Target, a DUF3227 domain-containing protein from a Candidatus Bathyarchaeota archaeon (possibly a single domain of it): MNFIPVKEEEKAVILDKLRETFREVIASSMGSSVCEVVDFYFRMNLGKEPYEALWDNPPAFFDILQRVFGSGTEIFVRLLVDGINRKYGLRYDAEVFMKLMGDKNEESKTRFREILRRIFGSRNLEVK

Starting design, a 79-residue minibinder: DDEEEEELEEEIEELKAELKRLYKAIKEIAKKIAEVDDDDSEEGKRLRRRLRALLRAFFEALARLLFVKFRLEKEEEEQ

This is the structural model for those sequences.
């Protein structure tokens, strides 16, 4: 089990960019009030904003989505992943995101965090 | 086909309006809850029950919005 701790600065950068990207996608598709209620709901249930919950405990984030959206969960995740792909020029599959978020083991959590680091980490945002 | 797309687009706009109304009600209730001195009072309990009902209605409407938008996307791709 090879877990590499993330420095607090790197986590903050990743969360800022994740927040920005998801809020842009949600607001353009469904309205900015949805962002506010989702934030509020996650704070009520997990004591933290959704993007921090996603980093800290992806299965808990996913469980909340399933409770509130049921069969719509895949549609919601696909919307977010499509937004990430468009903004960053990537080709991630929403099924991969869902599998890694839903799996309750350390390997899946580590892989998911590595994907988030690749997308949003400062070292992956260098442009030459 | 065109008629179905127009109906879906109309429902999307209605759902967005409903979500906005629910958001405003949620904000008002949350503000009132923050102003209650005793969270365990009957007023505090009634406000929290109202908040939970509003959140349920909000996420039900949001789930439908996601479904309707998915349906519209599929119709547009097939054209």
């Amino acid at each position: 089990m090879n877990f590499i701790p993330v420095k607090e600065e790197e986590k903050a950068v990743i969360l800022d960019k994740l927040r920005e990207t998801f809020r842009e996608v949600i607001a353009s598709s469904m309205g900015s009030s949805v962002c506010e209620v989702v934030d509020f709901y996650f704070r009520m249930n997990l004591g933290k904003e959704p993007y921090e919950a996603l980093w800290d405990n992806p299965p808990a984030f996913f469980d909340i989505l399933q409770r509130v959206f049921g069969s719509g969960t895949e549609i919601f995740v696909r919307l977010l992943v499509d937004g990430i792909n468009r903004k960053y020029g990537l080709r991630y599959d929403a099924e991969v995101f869902m599998k890694l978020m839903g799996d309750k083991n350390e390997e899946s959590k580590t892989r998911f965090r590595e994907i988030l680091r690749r997308i949003f980490g400062s070292r992956n945002l260098e442009v030459k | 086909d065109d008629e179905e797309e127009e109906e879906l687009e109309e429902e999307i706009e209605e759902l967005k309006a409903e979500l906005k109304r629910l958001y405003k009600a949620i904000k008002e209730i949350a503000k009132k809850i923050a102003e209650v001195d005793d969270d365990d009072s009957e007023e505090g309990k009634r406000l929290r029950r109202r908040l939970r009902a509003l959140l349920r209605a909000f996420f039900e409407a949001l789930a439908r919005l996601l479904f309707v938008k998915f349906r519209l996307e599929k119709e547009e791709e097939e054209q």

The site is mostly helical and hydrophobic. Helix 1 of the binder lays Tyr23, Ile26 and Ala30 along target Ser33, Glu36, Val37 and Phe40. Helix 2 presents Leu51, Leu55, Phe58, Phe59, Leu62, Leu65, Leu66 and Phe70 to a target surface running from Phe40 and Met44, across Val37, Val34 and Phe69, to Met30 and Ile75. At the edge, binder Lys69 hydrogen-bonds to the backbone of target Ser29, and binder Glu73 forms a salt bridge with target Arg78.

Nothing here has been assayed; all structures and effects on binding are computed predictions. Each candidate adds mutations to the incumbent, the best binder design so far.

The first candidate changes leucine 55 to proline and phenylalanine 58 to tyrosine, and is expected to be a much weaker binder. Originally, Leu55 rests on target Phe40 and Met44, and Phe58 on target Val34 and Val37; the mutant cannot be placed reliably. Proline probably distorts helix 2, and a hydroxyl may suit the valines poorly, but the effects are not separated.

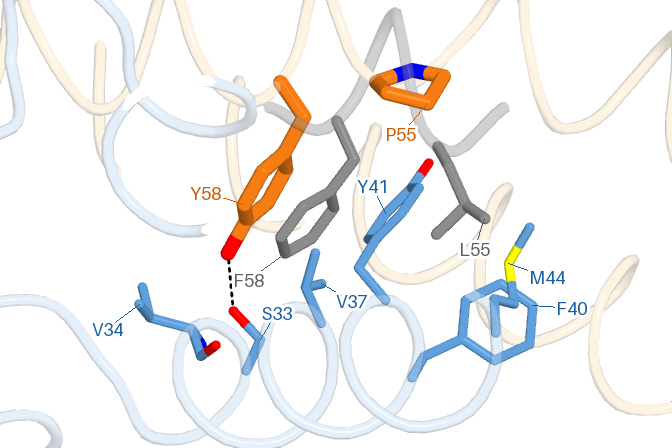
Leucine 55 to proline and phenylalanine 58 to tyrosine, with old side chains gray, new ones orange, and target residues including Val34, Val37, Phe40 and Met44 blue. These views use one predicted model apiece and draw its polar contacts as dashes; the text goes by what most predictions agree on, which may be fewer bonds.

Mutating alanine 63 to lysine gives a large predicted gain. The alanine only grazes target Val68 and Phe69, whereas the lysine lies against Phe69, and binder Leu55 additionally reaches target Tyr41. The long aliphatic stem of lysine plausibly covers aromatic surface that a methyl group cannot. This candidate becomes the incumbent.

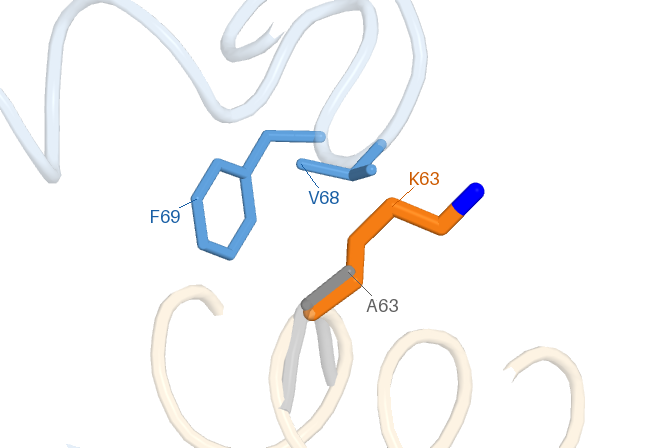
Alanine 63 to lysine, beside target Val68 and Phe69.

Leucine 19 to phenylalanine, combined with leucine 66 to phenylalanine, brings a large predicted loss. Phe19 settles on target Val34, which the leucine hardly reached. Phe66 keeps target Met30, Phe69, Ile75 and Phe76 and adds Gly72 and Leu79. The added contacts do not explain the loss, although the rings may crowd the interface.

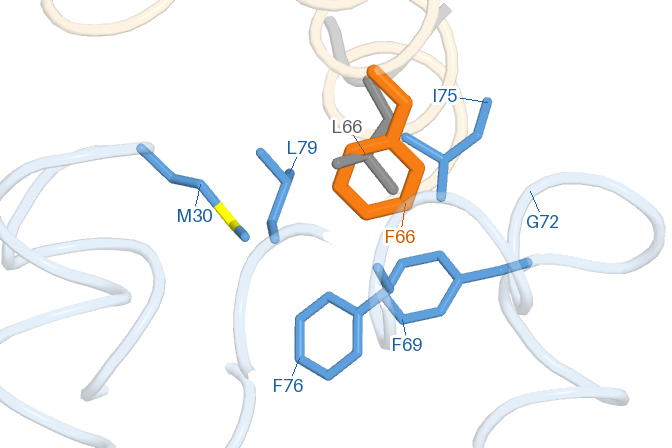
Leucine 66 to phenylalanine, among target Met30, Phe69, Gly72, Ile75, Phe76 and Leu79.

With tyrosine 23 to leucine, the design is expected to bind much more weakly. The leucine retains target Ser33 and Glu36 but not Val37, and binder Lys16 leaves target Met30. A new salt bridge from binder Lys27 to target Glu36 apparently fails to offset the lost packing.

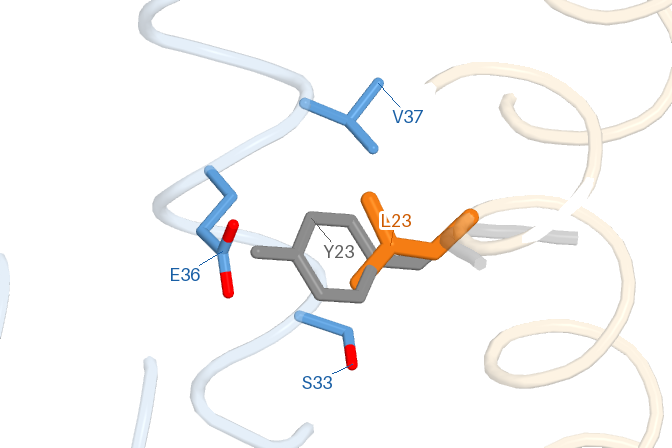
Tyrosine 23 to leucine, facing target Ser33, Glu36 and Val37.

The next candidate pairs leucine 65 to glutamate with phenylalanine 67 to leucine, for a large predicted loss. Glu65 gives up target Met30, and Leu67 merely brushes target Ser71 and Ile75, where the ring had covered Gly72 and Ile75. Binder Lys16 and Lys69 also lose packing, although binder Tyr23 gains a hydrogen bond to target Glu36. Either mutation could hurt by uncovering nonpolar surface.

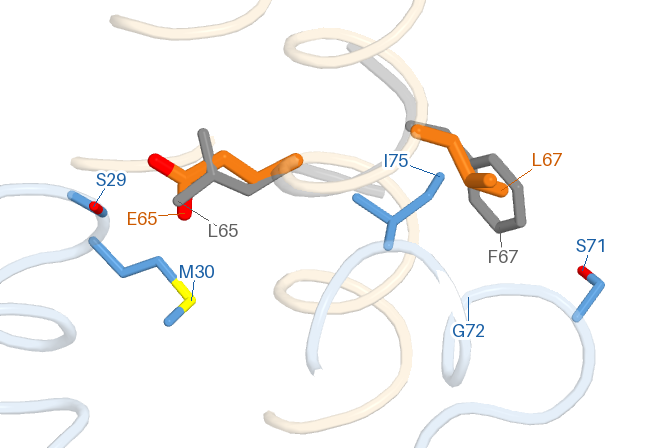
Leucine 65 to glutamate and phenylalanine 67 to leucine, near target Met30, Ser71, Gly72 and Ile75.

Changing lysine 69 to glutamine and phenylalanine 70 to tryptophan is expected to give a weaker binder. Gln69 preserves the hydrogen bond to the backbone of target Ser29 but no longer packs against that residue. Trp70 sits on target Ile75, as the phenylalanine did. Whether the cost comes from the polar amide or the bulkier ring is unresolved.

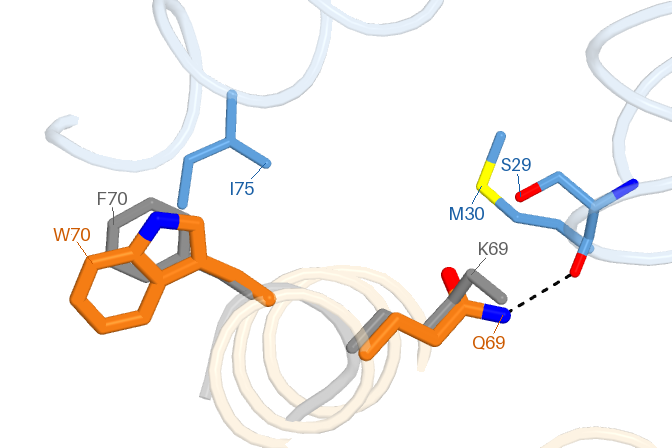
Lysine 69 to glutamine and phenylalanine 70 to tryptophan, with target Ser29, Met30 and Ile75.

Tyrosine 23 to asparagine produces a large predicted loss. The tyrosine spans target Ser33, Glu36 and Val37, while the mutant has no dependable bound arrangement. A short polar side chain is probably unable to cover this stretch of helix.

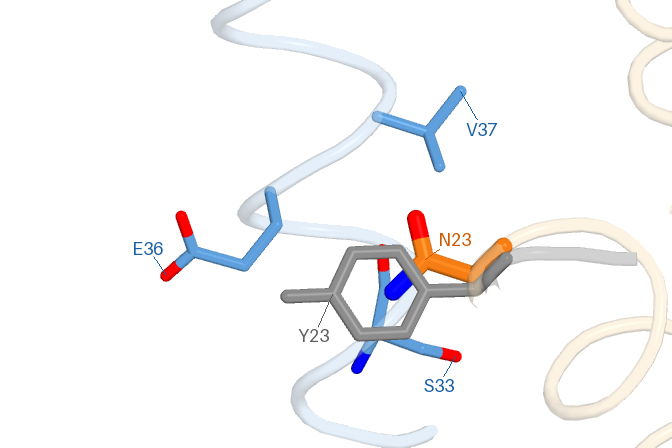
Tyrosine 23 to asparagine, overlaid on the incumbent's pose beside target Ser33, Glu36 and Val37.

A candidate carrying tyrosine 23 to methionine and phenylalanine 58 to alanine is expected to be a far weaker binder. Both original rings touch target Val37, and without them the binder's placement is uncertain. Removing bulk from both helices may leave that valine poorly enclosed.

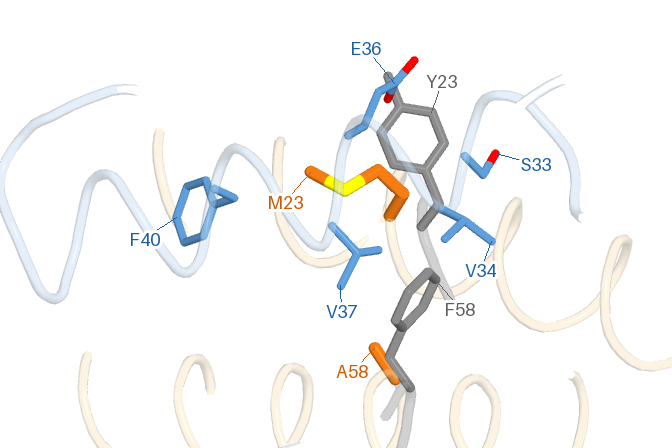
Tyrosine 23 to methionine and phenylalanine 58 to alanine, around target Ser33, Val34, Glu36 and Val37.

Lysine 20 to aspartate together with lysine 27 to arginine yields a predicted gain. Asp20 hydrogen-bonds to target Ser33, which the lysine scarcely met, while position 27 has no stable contact before or after. A carboxylate is a good acceptor for a serine hydroxyl, so this bond is a plausible cause, though neither mutation is tested alone. Both join Lys63 in the incumbent.

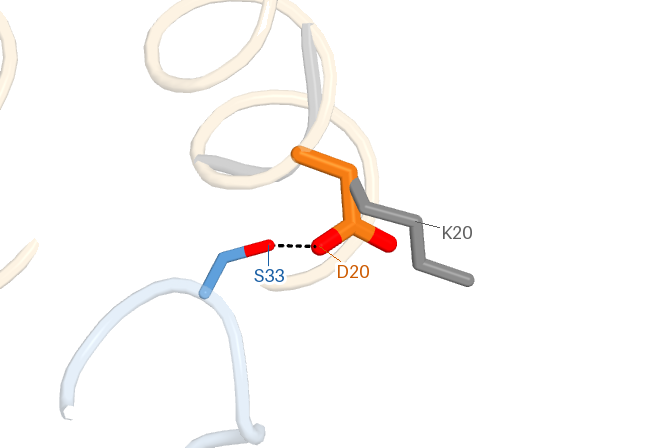
Lysine 20 to aspartate, next to target Ser33.

For phenylalanine 58 to methionine with leucine 62 to isoleucine, the prediction is a large loss. Met58 still meets target Val34 and Val37, and Ile62 keeps target Val34 and Phe69 but loses Met30. Binder Leu19 picks up target Val34, yet binder Ile26 leaves target Val37 and binder Lys69 loses its hydrogen bond. Both replacements are hydrophobic, which suggests that shape matters in this central region.

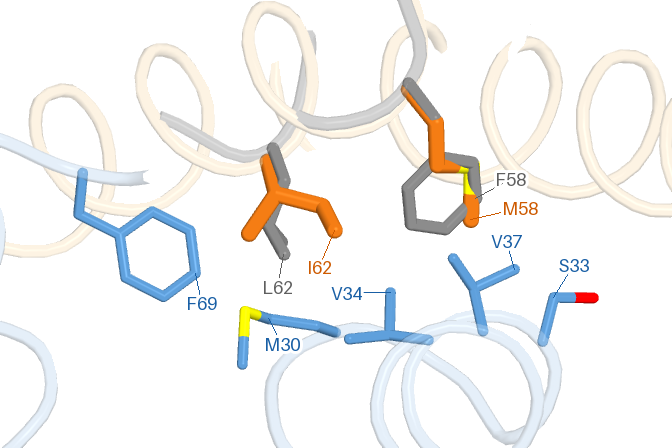
Phenylalanine 58 to methionine and leucine 62 to isoleucine, with target Met30, Val34, Val37 and Phe69.

Mutating isoleucine 26 to valine and phenylalanine 58 to valine is expected to weaken binding greatly. In the incumbent, Ile26 covers target Val37 and Phe40, and Phe58 covers target Val34 and Val37. No trustworthy complex emerges for the mutant, perhaps because the shorter side chains cannot reach this surface.

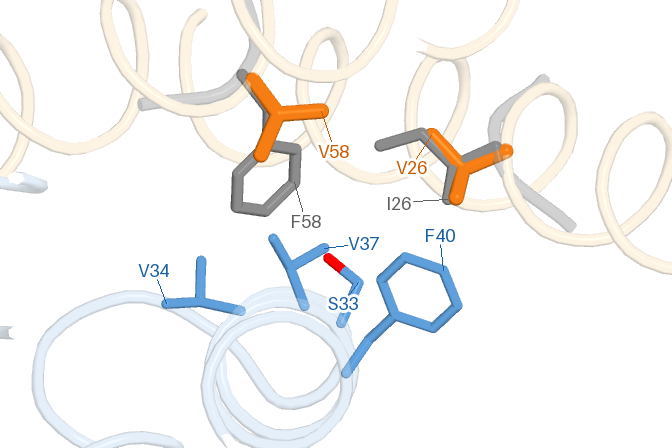
Isoleucine 26 to valine and phenylalanine 58 to valine, opposite target Val34, Val37 and Phe40.

With glutamate 7 to glycine and lysine 69 to leucine, the candidate is expected to be a stronger binder. Position 7 makes no lasting target contact in either form. Leu69 forfeits the backbone hydrogen bond and only skims target Ser29, Met30 and Leu79. Leucine may suit this largely nonpolar neighborhood better than a charge, but the contacts do not clearly explain the gain. The incumbent takes both mutations.

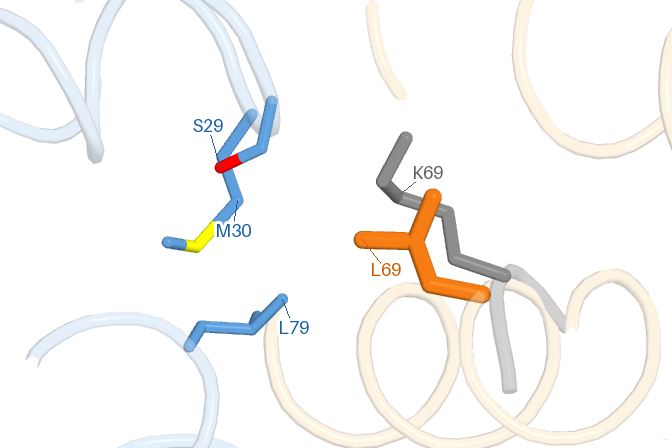
Lysine 69 to leucine, near target Ser29, Met30 and Leu79.

Phenylalanine 58 to leucine plus leucine 65 to isoleucine results in a large predicted loss. Before mutation, Phe58 lies on target Val34 and Val37 and Leu65 on target Met30; afterwards the binding mode is undefined. The missing ring could be responsible, as could the altered branching at position 65.

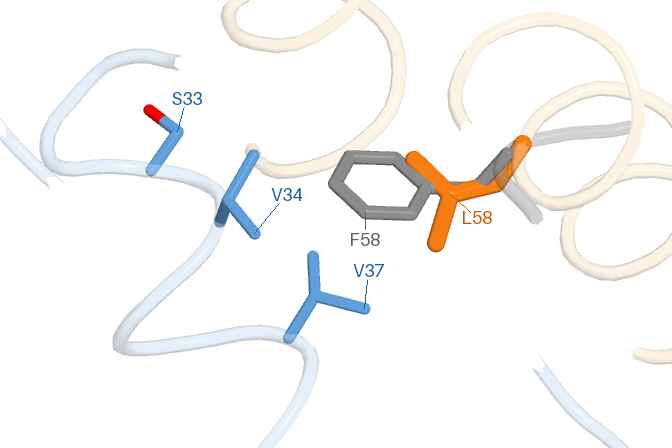
Phenylalanine 58 to leucine, beside target Ser33, Val34 and Val37.

Combining tyrosine 23 to leucine with leucine 65 to asparagine is expected to make a much weaker binder. Here Leu23 retains target Ser33, Glu36 and Val37, and binder Arg27 forms a salt bridge with that glutamate. Asn65, however, keeps only marginal contact with target Ser29 and Met30, so lost packing on the methionine likely contributes.

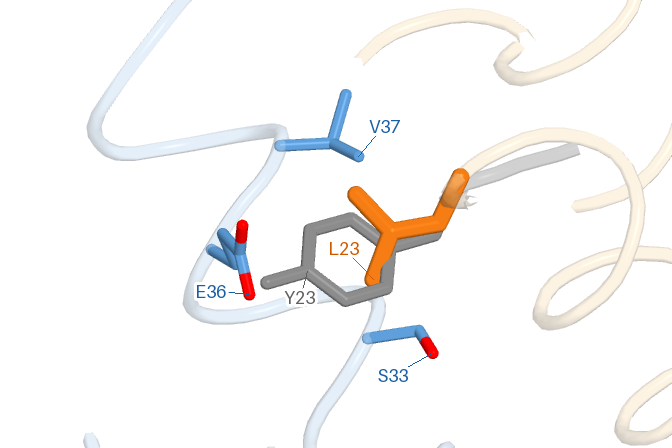
Tyrosine 23 to leucine, with target Ser33, Glu36 and Val37.

Tyrosine 23 to leucine with glutamate 60 to arginine leaves predicted binding essentially unchanged. Leu23 again keeps the tyrosine's partners, and position 60 has no persistent contact either way. Binder Arg27 pairs with target Glu36, and binder Lys63 hydrogen-bonds to the backbone of target Phe69. These additions may compensate for the missing ring, so tolerance of leucine seems to depend on context. The incumbent stands.

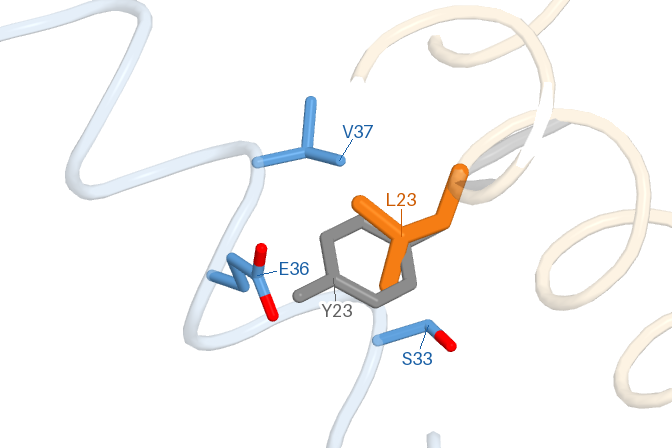
Tyrosine 23 to leucine, alongside target Ser33, Glu36 and Val37.

Leucine 65 to asparagine, taken alone, gives a predicted loss. Packing against target Met30 dwindles to a glancing contact with Ser29 and Met30, consistent with a polar amide being a poor partner for methionine. The loss is smaller than when Leu23 accompanies it, implying that replacing Tyr23 adds a cost in that pair.

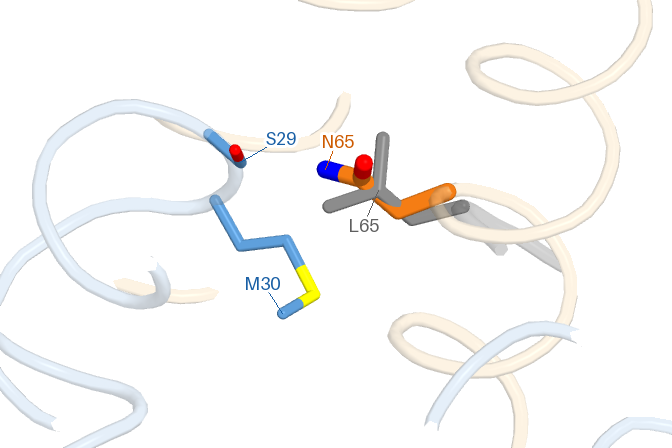
Leucine 65 to asparagine, by target Ser29 and Met30.

The best design overall carries glutamate 7 to glycine, lysine 20 to aspartate, lysine 27 to arginine, alanine 63 to lysine and lysine 69 to leucine. Its interface is modelled with confidence, and it is expected to be a much stronger binder than the starting design.

Final sequence: DDEEEEGLEEEIEELKAELDRLYKAIREIAKKIAEVDDDDSEEGKRLRRRLRALLRAFFEALKRLLFVLFRLEKEEEEQ

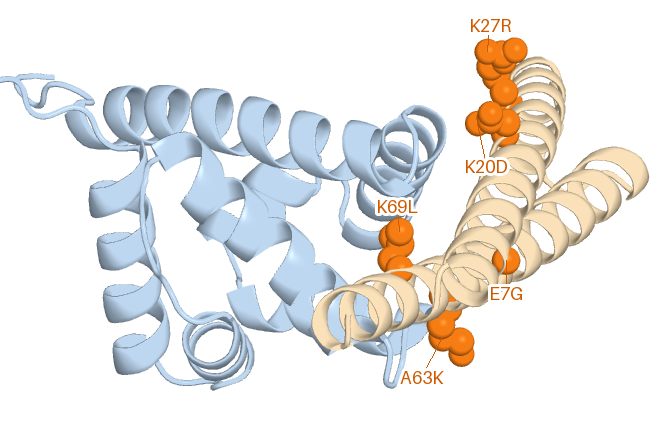
The final complex, with the target pale blue, the binder pale orange and side chains that differ from the start as orange spheres.

The predictions favor a closely fitted hydrophobic face on binder helix 2: Leu55 on target Phe40, Tyr41 and Met44, Phe58 on target Val34 and Val37, Leu62, Leu65 and Leu66 around target Met30, and Phe67 and Phe70 on target Ile75. Binder Phe59 also packs broadly but is never varied. On helix 1, they favor Tyr23 and Ile26 over target Val37.

Around this core, the clearest preference is for a long side chain, lysine, at binder position 63 against target Phe69. Aspartate at binder position 20, bonding to target Ser33, and leucine at binder position 69 also appear favorable, though each is seen only with a companion mutation.

The predictions disfavor short polar residues at binder positions 23 and 65. On the weaker evidence of paired mutations, they also argue against replacing Phe58, putting proline in helix 2, or changing the size or branching of the core's hydrophobic side chains, even when doing so adds contacts.